# Antibody Fv design against a bacterial MarR family transcriptional regulator

Target sequence: MKSSEFKFPIDATIFLIGGKWKCSILCYLFEQPHRTGELRRAMADISQKVLTEQLRELESDGIIERTVYPEVPPRVEYKITDFGLSLEKIITAMCDWGHDNIETVTEARQRRLATTAHLFSE

Starting Fv, with the heavy (H:) and light (L:) chains each numbered sequentially: VH: EVQLVESGGGLVQPGRSLRLSCAASGFAFGLINMHWARQVPGKGLEWVSGINWYPRKIEYADSVKGRFAMSRDNAKNSLYLEMNSLRTEDTALYYCAKAFRDPENVDKFIMDVWGQGTTVTVSS VL: DIQMTQSPSSLSASVGDRVTITCRASQSISSYLSWYQQKPGKAPKLLINSASRLQSGVPPWFSGSGSGTDFTLTISSLQPEDFATYYCQQYSSLPYTFGQGTKVEIK

This is the structural model for those sequences.
């Protein structure tokens, strides 16, 4: 029987927290629980729709939990789970690396933008 | 339980240096904003410096800028304040504190848990 | 820098008294104000943030009010454990600044 297993263990990690937004969301939620609007204001580049989709995926994957407090109107918060908290050290290491190498990565991004612009000018 | 334990205080002469440490536990230290504050015994409180994880920033009160250097070691869950060119007016009880984001405005930080402090006395 | 002025600097009160402490900012800080309680030999304890939001575990006889430049901490019925020094602190902008403190003593 052919397996759908992850060939490399890092592929499993990337499946859970890969993409543009999930690690940033988790950085805020490691600190404290947040409502969707708080996260949206903290992450100005993300649309409401995309943020909601990311939060739903993180919830479905067991990384965060959604809690509804019985107030009027109801207060909805997201909070890191124990499983999600197990990612804290690796996300911190990724943030530290990004900080230490931000100039190099910025230059790499600019080179990609220049290449893309060149291809469309032909 | 969140705990903050300061150490490294002592008696020093003006112009000398001291290094304060703050050992942190009970929270995700590497992702939390941390601050130093000080208090002359029986007198008011003064903010000294703060270090942000995101965005990466270190800020100082004007009275200590250029003389004090704040740093952190996330692997050791430790916060540091290197105090150089000490003056008699730097005599105080020094606290470290953690901060959380204001739920109504996540760009504003509230110092919620403070350590018990370490005493620095600068006199000749 | 935003100056915070507390009034009074000290007061004497009896258990059961209503105590009011005021704090004035030199410019608008919206509602970005904290109140701290400090007992002798202890670290400051956060009581209130956002001018009026009580921290978990703070007794219900504490309340805070105000916005802009004028703020009030009220202890509606002073208890024996409430004799302490109280500080306001603005967190609207760096540098964070504190009031000079209000010492509440036994009459």
């Amino acid at each position: 029987m052919k397996s759908s297993e992850f060939k490399f263990p890092i592929d499993a990690t990337i499946f859970l927290i890969g993409g543009k937004w999930k690690c940033s969301i988790l950085c805020y939620l490691f600190e404290q629980p947040h409502r969707t609007g708080e996260l949206r204001r903290a992450m100005a580049d993300i649309s409401q729709k995309v943020l909601t989709e990311q939060l739903r995926e993180l919830e479905s994957d067991g990384i965060i939990e959604r809690t509804v407090y019985p107030e009027v109107p109801p207060r909805v918060e997201y909070k890191i789970t124990d499983f999600g908290l197990s990612l804290e050290k690796i996300i911190t290491a990724m943030c530290d690396w990004g900080h230490d190498n931000i100039e190099t990565v910025t230059e790499a991004r600019q080179r990609r933008l220049a290449t893309t612009a060149h291809l469309f000018s032909e | 339980e969140v705990q903050l334990v300061e150490s490294g205080g002592g008696l020093v002469q003006p112009g000398r240096s001291l290094r304060l440490s703050c050992a942190a536990s009970g929270f995700a230290f590497g992702l939390i904003n941390m601050h130093w504050a000080r208090q002359v015994p029986g007198k008011g409180l003064e903010w000294v410096s703060g270090i942000n994880w995101y965005p990466r920033k270190i800020e100082y009160a004007d009275s200590v800028k250029g003389r004090f250097a704040m740093s952190r070691d996330n692997a050791k869950n430790s916060l540091y304040l290197e105090m150089n060119s000490l003056r008699t007016e730097d005599t105080a009880l020094y606290y470290c504190a953690k901060a959380f984001r204001d739920p109504e405005n996540v760009d504003k930080f509230i110092m919620d848990v403070w350590g018990q402090g370490t005493t620095v006395t600068v006199s000749s | 820098d935003i100056q915070m002025t507390q009034s009074p600097s000290s007061l004497s009160a009896s258990v059961g008294d209503r105590v009011t402490i005021t704090c004035r900012a030199s410019q608008s800080i919206s509602s970005y104000l904290s109140w701290y309680q400090q007992k002798p030999g202890k670290a400051p304890k956060l009581l209130i943030n956002s001018a009026s939001r009580l921290q978990s575990g703070v007794p219900p006889w504490f309340s805070g009010s105000g916005s802009g430049t004028d703020f009030t901490l009220t202890i509606s019925s002073l208890q024996p454990e409430d004799f302490a020094t109280y500080y306001c602190q603005q967190y609207s902008s760096l540098p964070y600044t504190f009031g000079q403190g209000t010492k509440v003593e036994i009459k």

All structures and outcomes here are computed predictions, and none has been measured in an experiment.

## 1. H:P55F

H:P55F leaves predicted affinity about the same. Neither the original proline nor the phenylalanine makes steady contact with the target from this CDR-H2 position, so the aromatic ring appears to have nothing to rest against. The starting design remains the parent.

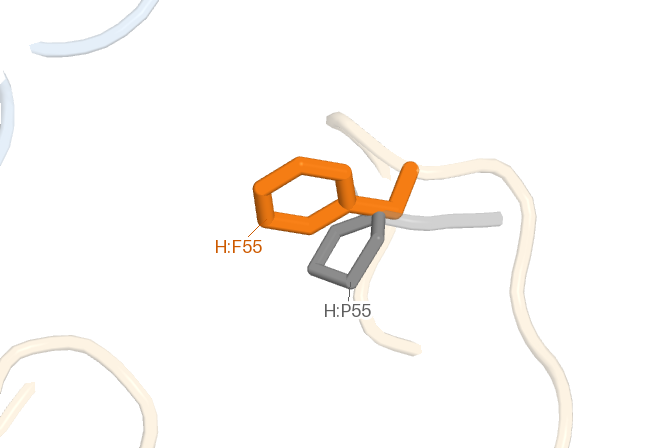
H:P55F, with no target residue near enough to draw, in the close-up colours of gray for the old side chain, orange for the new and blue for the target. These views use one predicted model apiece and draw its polar contacts as dashes; a bond that most other predictions lack is treated as absent in the text.

## 2. H:I32F

With H:I32F, the predicted effect is negative. In the parent, H:Ile32 of CDR-H1 lies against target Glu31. The mutant cannot be placed on the target with confidence, so there are no new contacts to compare. A rigid ring may be too bulky for this space, and the parent keeps its isoleucine.

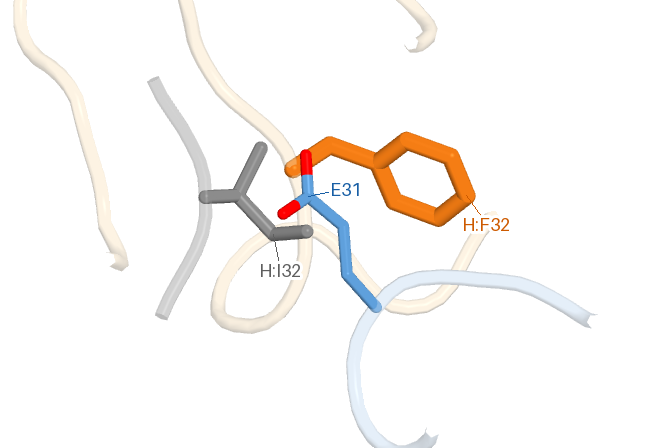
H:I32F beside target Glu31.

## 3. H:R101M

The H:R101M mutant ranks worse. H:Arg101 in CDR-H3 rests against target Tyr28 and Glu31, forms a salt bridge with Glu31, and makes a backbone hydrogen bond to target Gln32. With methionine, no reliable binding geometry emerges. A nonpolar side chain may suit these polar surroundings poorly, though the contacts cannot confirm it. The mutation is dropped.

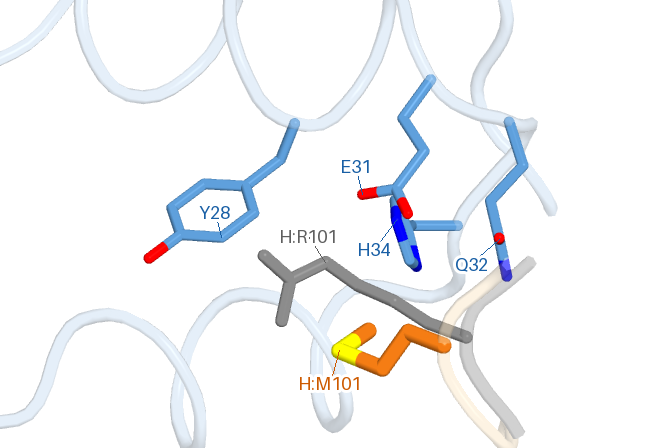
H:R101M with target Tyr28, Glu31, Gln32 and His34.

## 4. H:F100L

H:F100L has an essentially neutral predicted effect. H:Phe100 in CDR-H3 only grazes target Gln32, whereas leucine settles against it. The Fv also shifts: H:Ala28 meets target Phe30, H:Leu31 reaches target Cys27, and H:Trp53 hydrogen-bonds to target Glu31. The contacts do not explain why these additions bring no gain, and the parent stays as it is.

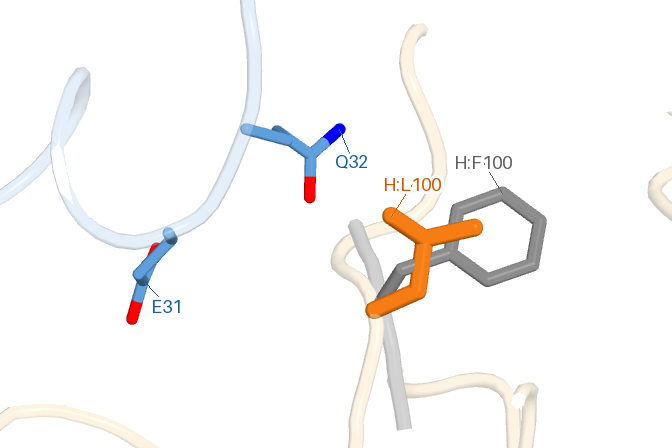
H:F100L near target Glu31 and Gln32.

## 5. H:Y54L

The modelled interaction holds roughly steady with H:Y54L. H:Tyr54 in CDR-H2 lies against target Tyr28, which the shorter leucine hardly reaches. Elsewhere, H:Arg56 gains a salt bridge with target Asp100. Either the contact between the tyrosines contributes little or the new salt bridge offsets its loss. The mutation is not kept.

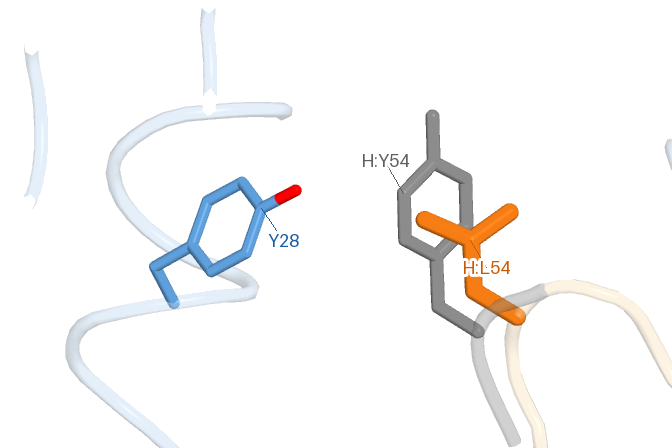
H:Y54L next to target Tyr28.

## 6. H:L31F

The H:L31F mutant is predicted to bind more tightly. Leucine at this CDR-H1 position contacts only target Phe30. Phenylalanine keeps that contact and extends to target Cys27, Glu88, Ile91, Thr92 and Cys95, a largely hydrophobic patch formed by helical residues far apart in sequence. The broad ring probably covers nonpolar surface that leucine leaves exposed.

In addition, H:Ala28 meets target Phe30, H:Trp53 hydrogen-bonds to target Glu31, and H:Arg56 pairs with target Asp100. Each of these also appears in an earlier neutral mutant, which points to the ring's own packing as the main source of the gain. This mutant becomes the parent.

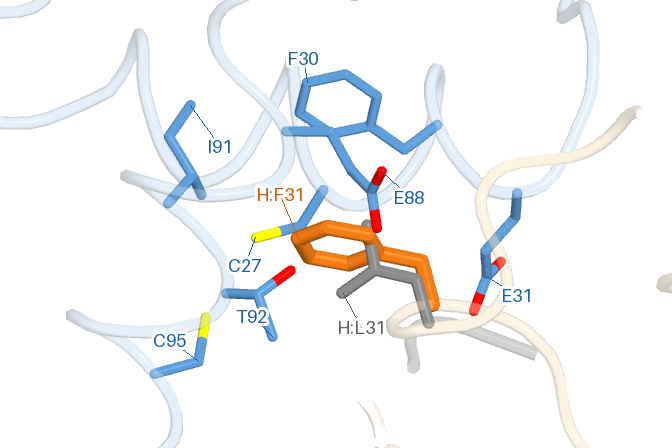
H:L31F among target Cys27, Phe30, Glu31, Glu88, Ile91, Thr92 and Cys95.

## 7. H:G30K

H:G30K ranks about level with the new parent. H:Gly30 in CDR-H1 brushes target Glu88 and Thr92, while lysine lies along Glu88 and forms a salt bridge with it. H:Phe31 gains contact with target Glu31, and H:Tyr54 reaches target Cys27 and hydrogen-bonds to target Ser24.

However, H:Ala28 loses target Phe30 and Glu88, and H:Phe31 loses Cys27. The favorable charge pair may only just pay for fitting a long side chain into the loop. Glycine stays.

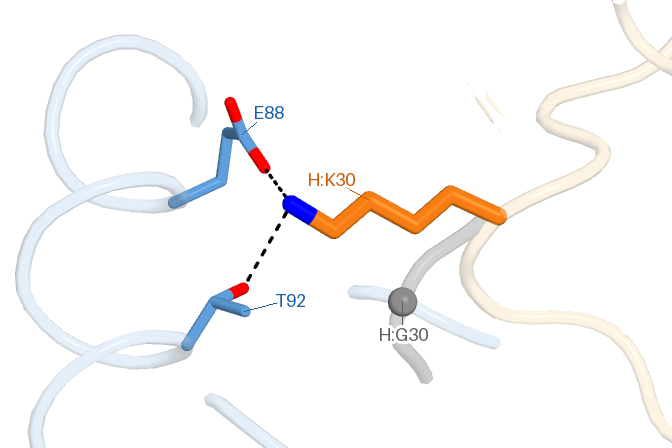
H:G30K with target Glu88 and Thr92.

## 8. H:F100L

On the parent carrying H:Phe31, H:F100L again makes little difference to predicted affinity. This time both phenylalanine and leucine sit against target Gln32. Either hydrophobic side chain seems adequate, with no evident need for a ring, and the parent is retained.

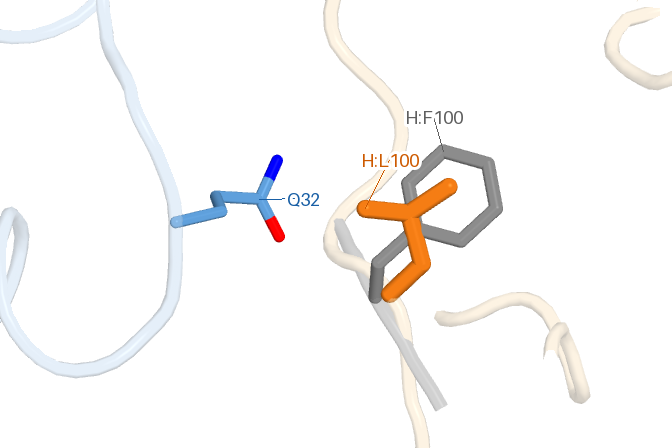
H:F100L beside target Gln32.

## 9. H:R101Q

For H:R101Q, the predicted effect is close to nil. Glutamine preserves the backbone hydrogen bond to target Gln32 but gives up the salt bridge with target Glu31 and the packing against target Tyr28 and Glu31. The positive charge therefore looks dispensable in this parent.

Since methionine ranks worse here, polarity may matter more than charge. That inference is tentative, because the methionine mutant comes from a parent without H:Phe31. Arginine is carried forward.

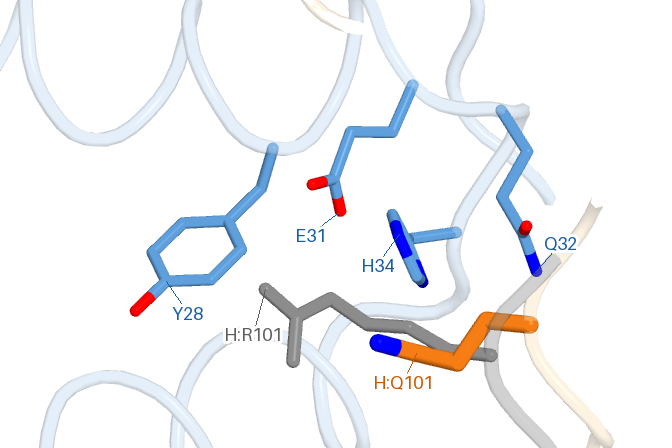
H:R101Q with target Tyr28, Glu31, Gln32 and His34.

## 10. H:F29M

H:F29M is predicted to bind about as tightly as the parent. H:Phe29 in CDR-H1 has only a glancing contact with target Glu88, and methionine has no consistent partner on the target.

The Fv repositions, bringing H:Tyr54 against target Cys27 and Tyr28 and giving H:Pro103 a backbone hydrogen bond to target Arg41. In exchange, H:Ala28 leaves target Phe30 and Glu88, and H:Phe31 leaves Cys27. The gains and losses appear to balance, and the mutation is set aside.

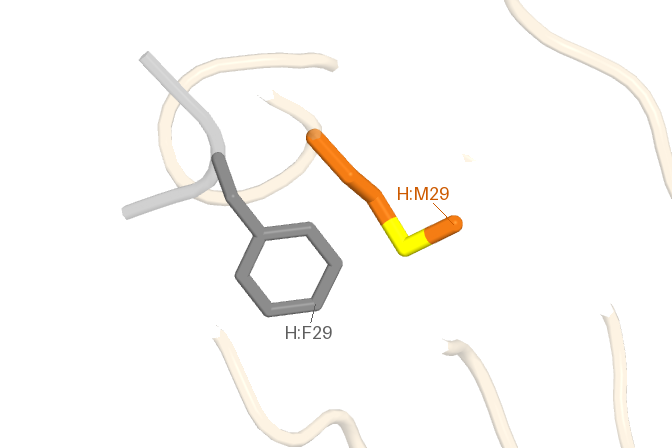
H:F29M, with no target residue close enough to be shown.

## 11. H:G30E

The modelled interaction gets weaker with H:G30E. Where glycine only skims target Glu88 and Thr92, glutamate presses against Glu88 and puts two negative charges close together. The Fv shifts, with the same gains at H:Tyr54 and H:Pro103 and the same losses at H:Ala28 and H:Phe31 as in H:F29M.

That exchange is neutral in H:F29M, and lysine is tolerated at H:30, so charge repulsion is the likeliest cause of the decline. The parent keeps glycine.

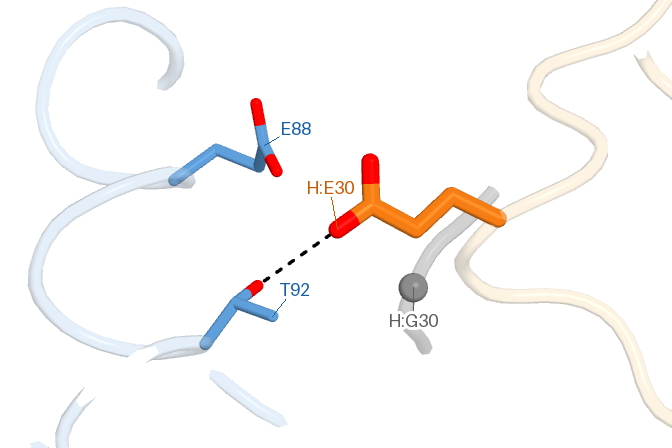
H:G30E with target Glu88 and Thr92.

## 12. H:P103L

Predicted affinity is higher with H:P103L. H:Pro103 in CDR-H3 makes only marginal contact with target Glu38 and Arg41. Leucine lies against Glu38 and reaches Gln32 and His34 in a target loop, while H:Phe100 loses its contact with Gln32.

These target residues are polar, but their carbon chains and the histidine ring offer surface for packing. Leucine probably covers it better than the compact proline, and may also give the backbone more freedom. The mutation joins H:L31F in the parent.

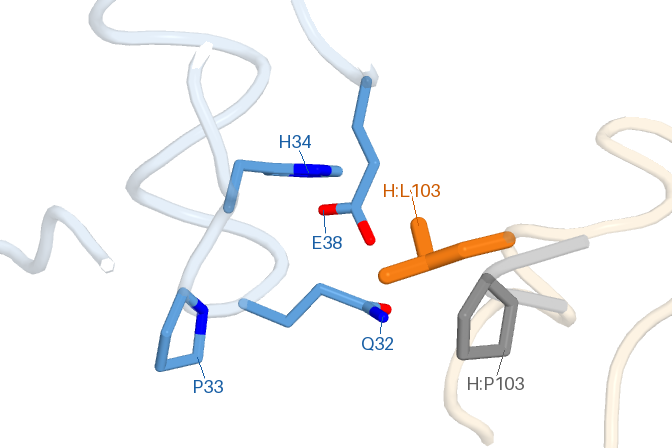
H:P103L with target Gln32, Pro33, His34 and Glu38.

## 13. H:I32M

H:I32M has a positive predicted effect. Methionine rests against target Glu31 just as isoleucine does, so its own contacts do not explain the gain. Next to it, H:Asn33 acquires a hydrogen bond to Glu31, while H:Arg56 loses its salt bridge with target Asp100.

A flexible, unbranched side chain may let CDR-H1 settle around Glu31 more closely than the branched isoleucine allows. This would also fit the poorer result for rigid phenylalanine on the starting design. The mutant becomes the parent.

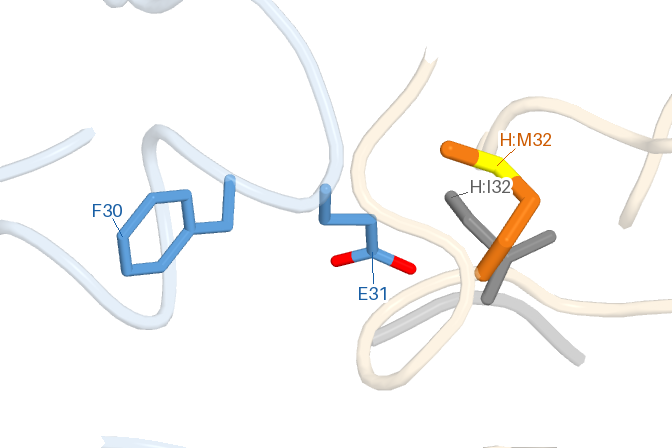
H:I32M near target Phe30 and Glu31.

## 14. H:F109L

The H:F109L mutant ranks much the same as the parent. H:Phe109 in CDR-H3 just reaches target Glu31, and leucine makes no lasting target contact. H:Leu103 also loses target Gln32 and His34 with no clear cost, so those particular contacts may not be the whole reason for its benefit. The mutation is not adopted.

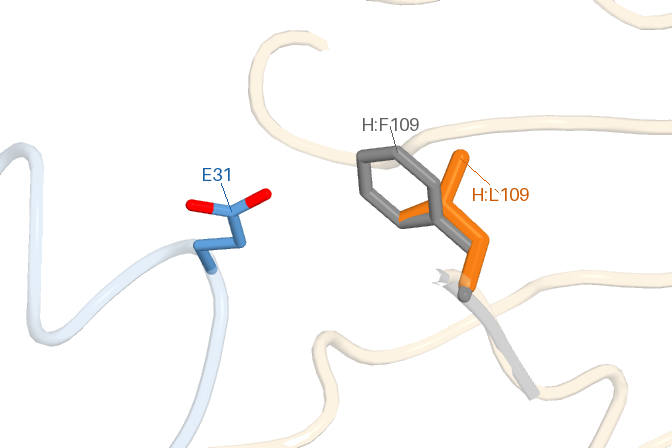
H:F109L near target Glu31.

## Final design

The best design is H:L31F + H:I32M + H:P103L. It ranks far better than the starting Fv, and its interface is predicted with confidence.

Final sequence: VH: EVQLVESGGGLVQPGRSLRLSCAASGFAFGFMNMHWARQVPGKGLEWVSGINWYPRKIEYADSVKGRFAMSRDNAKNSLYLEMNSLRTEDTALYYCAKAFRDLENVDKFIMDVWGQGTTVTVSS VL: DIQMTQSPSSLSASVGDRVTITCRASQSISSYLSWYQQKPGKAPKLLINSASRLQSGVPPWFSGSGSGTDFTLTISSLQPEDFATYYCQQYSSLPYTFGQGTKVEIK

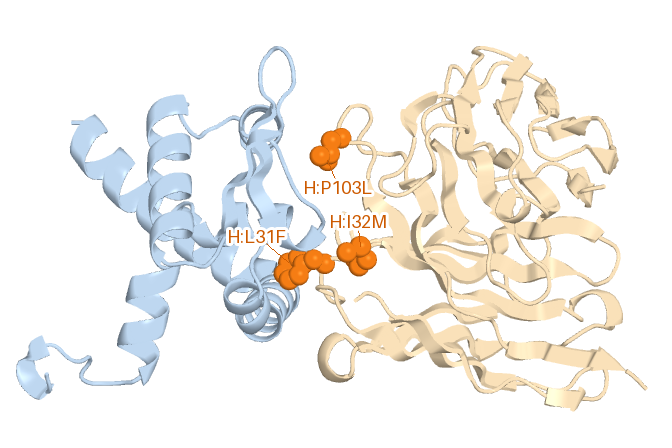
The whole final complex, with the target in pale blue, the binder in pale orange and the side chains that differ from the start as orange spheres.

## What the predictions favor for this target

The heavy chain carries the modelled interface. The predictions favor an aromatic ring at H:31, covering the target patch of Cys27, Phe30, Ile91 and Cys95 together with Glu88 and Thr92. They also favor leucine over proline at H:103, beside target Gln32, His34 and Glu38.

Target Glu31 is the polar hub, with hydrogen bonds from H:Asn33 and H:Trp53 and a salt bridge from H:Arg101. Around it, the predictions prefer flexible methionine at H:32 and a polar side chain at H:101, where arginine and glutamine both serve.

Other contacts in the final model are untested by mutation. H:Arg56 pairs with target Asp96 and lies against His99, H:Ala28 meets target Phe30 and Glu88, and the framework residues H:Asn74 and H:Asn77 hydrogen-bond to target Lys89.

The predictions disfavor phenylalanine at H:32, methionine at H:101, and a negative charge at H:30, where glycine makes a backbone hydrogen bond to target Glu88 in the final model. The substitutions tried at H:29, H:54, H:55, H:100 and H:109 bring no predicted gain, and an added salt bridge alone is no assurance of one.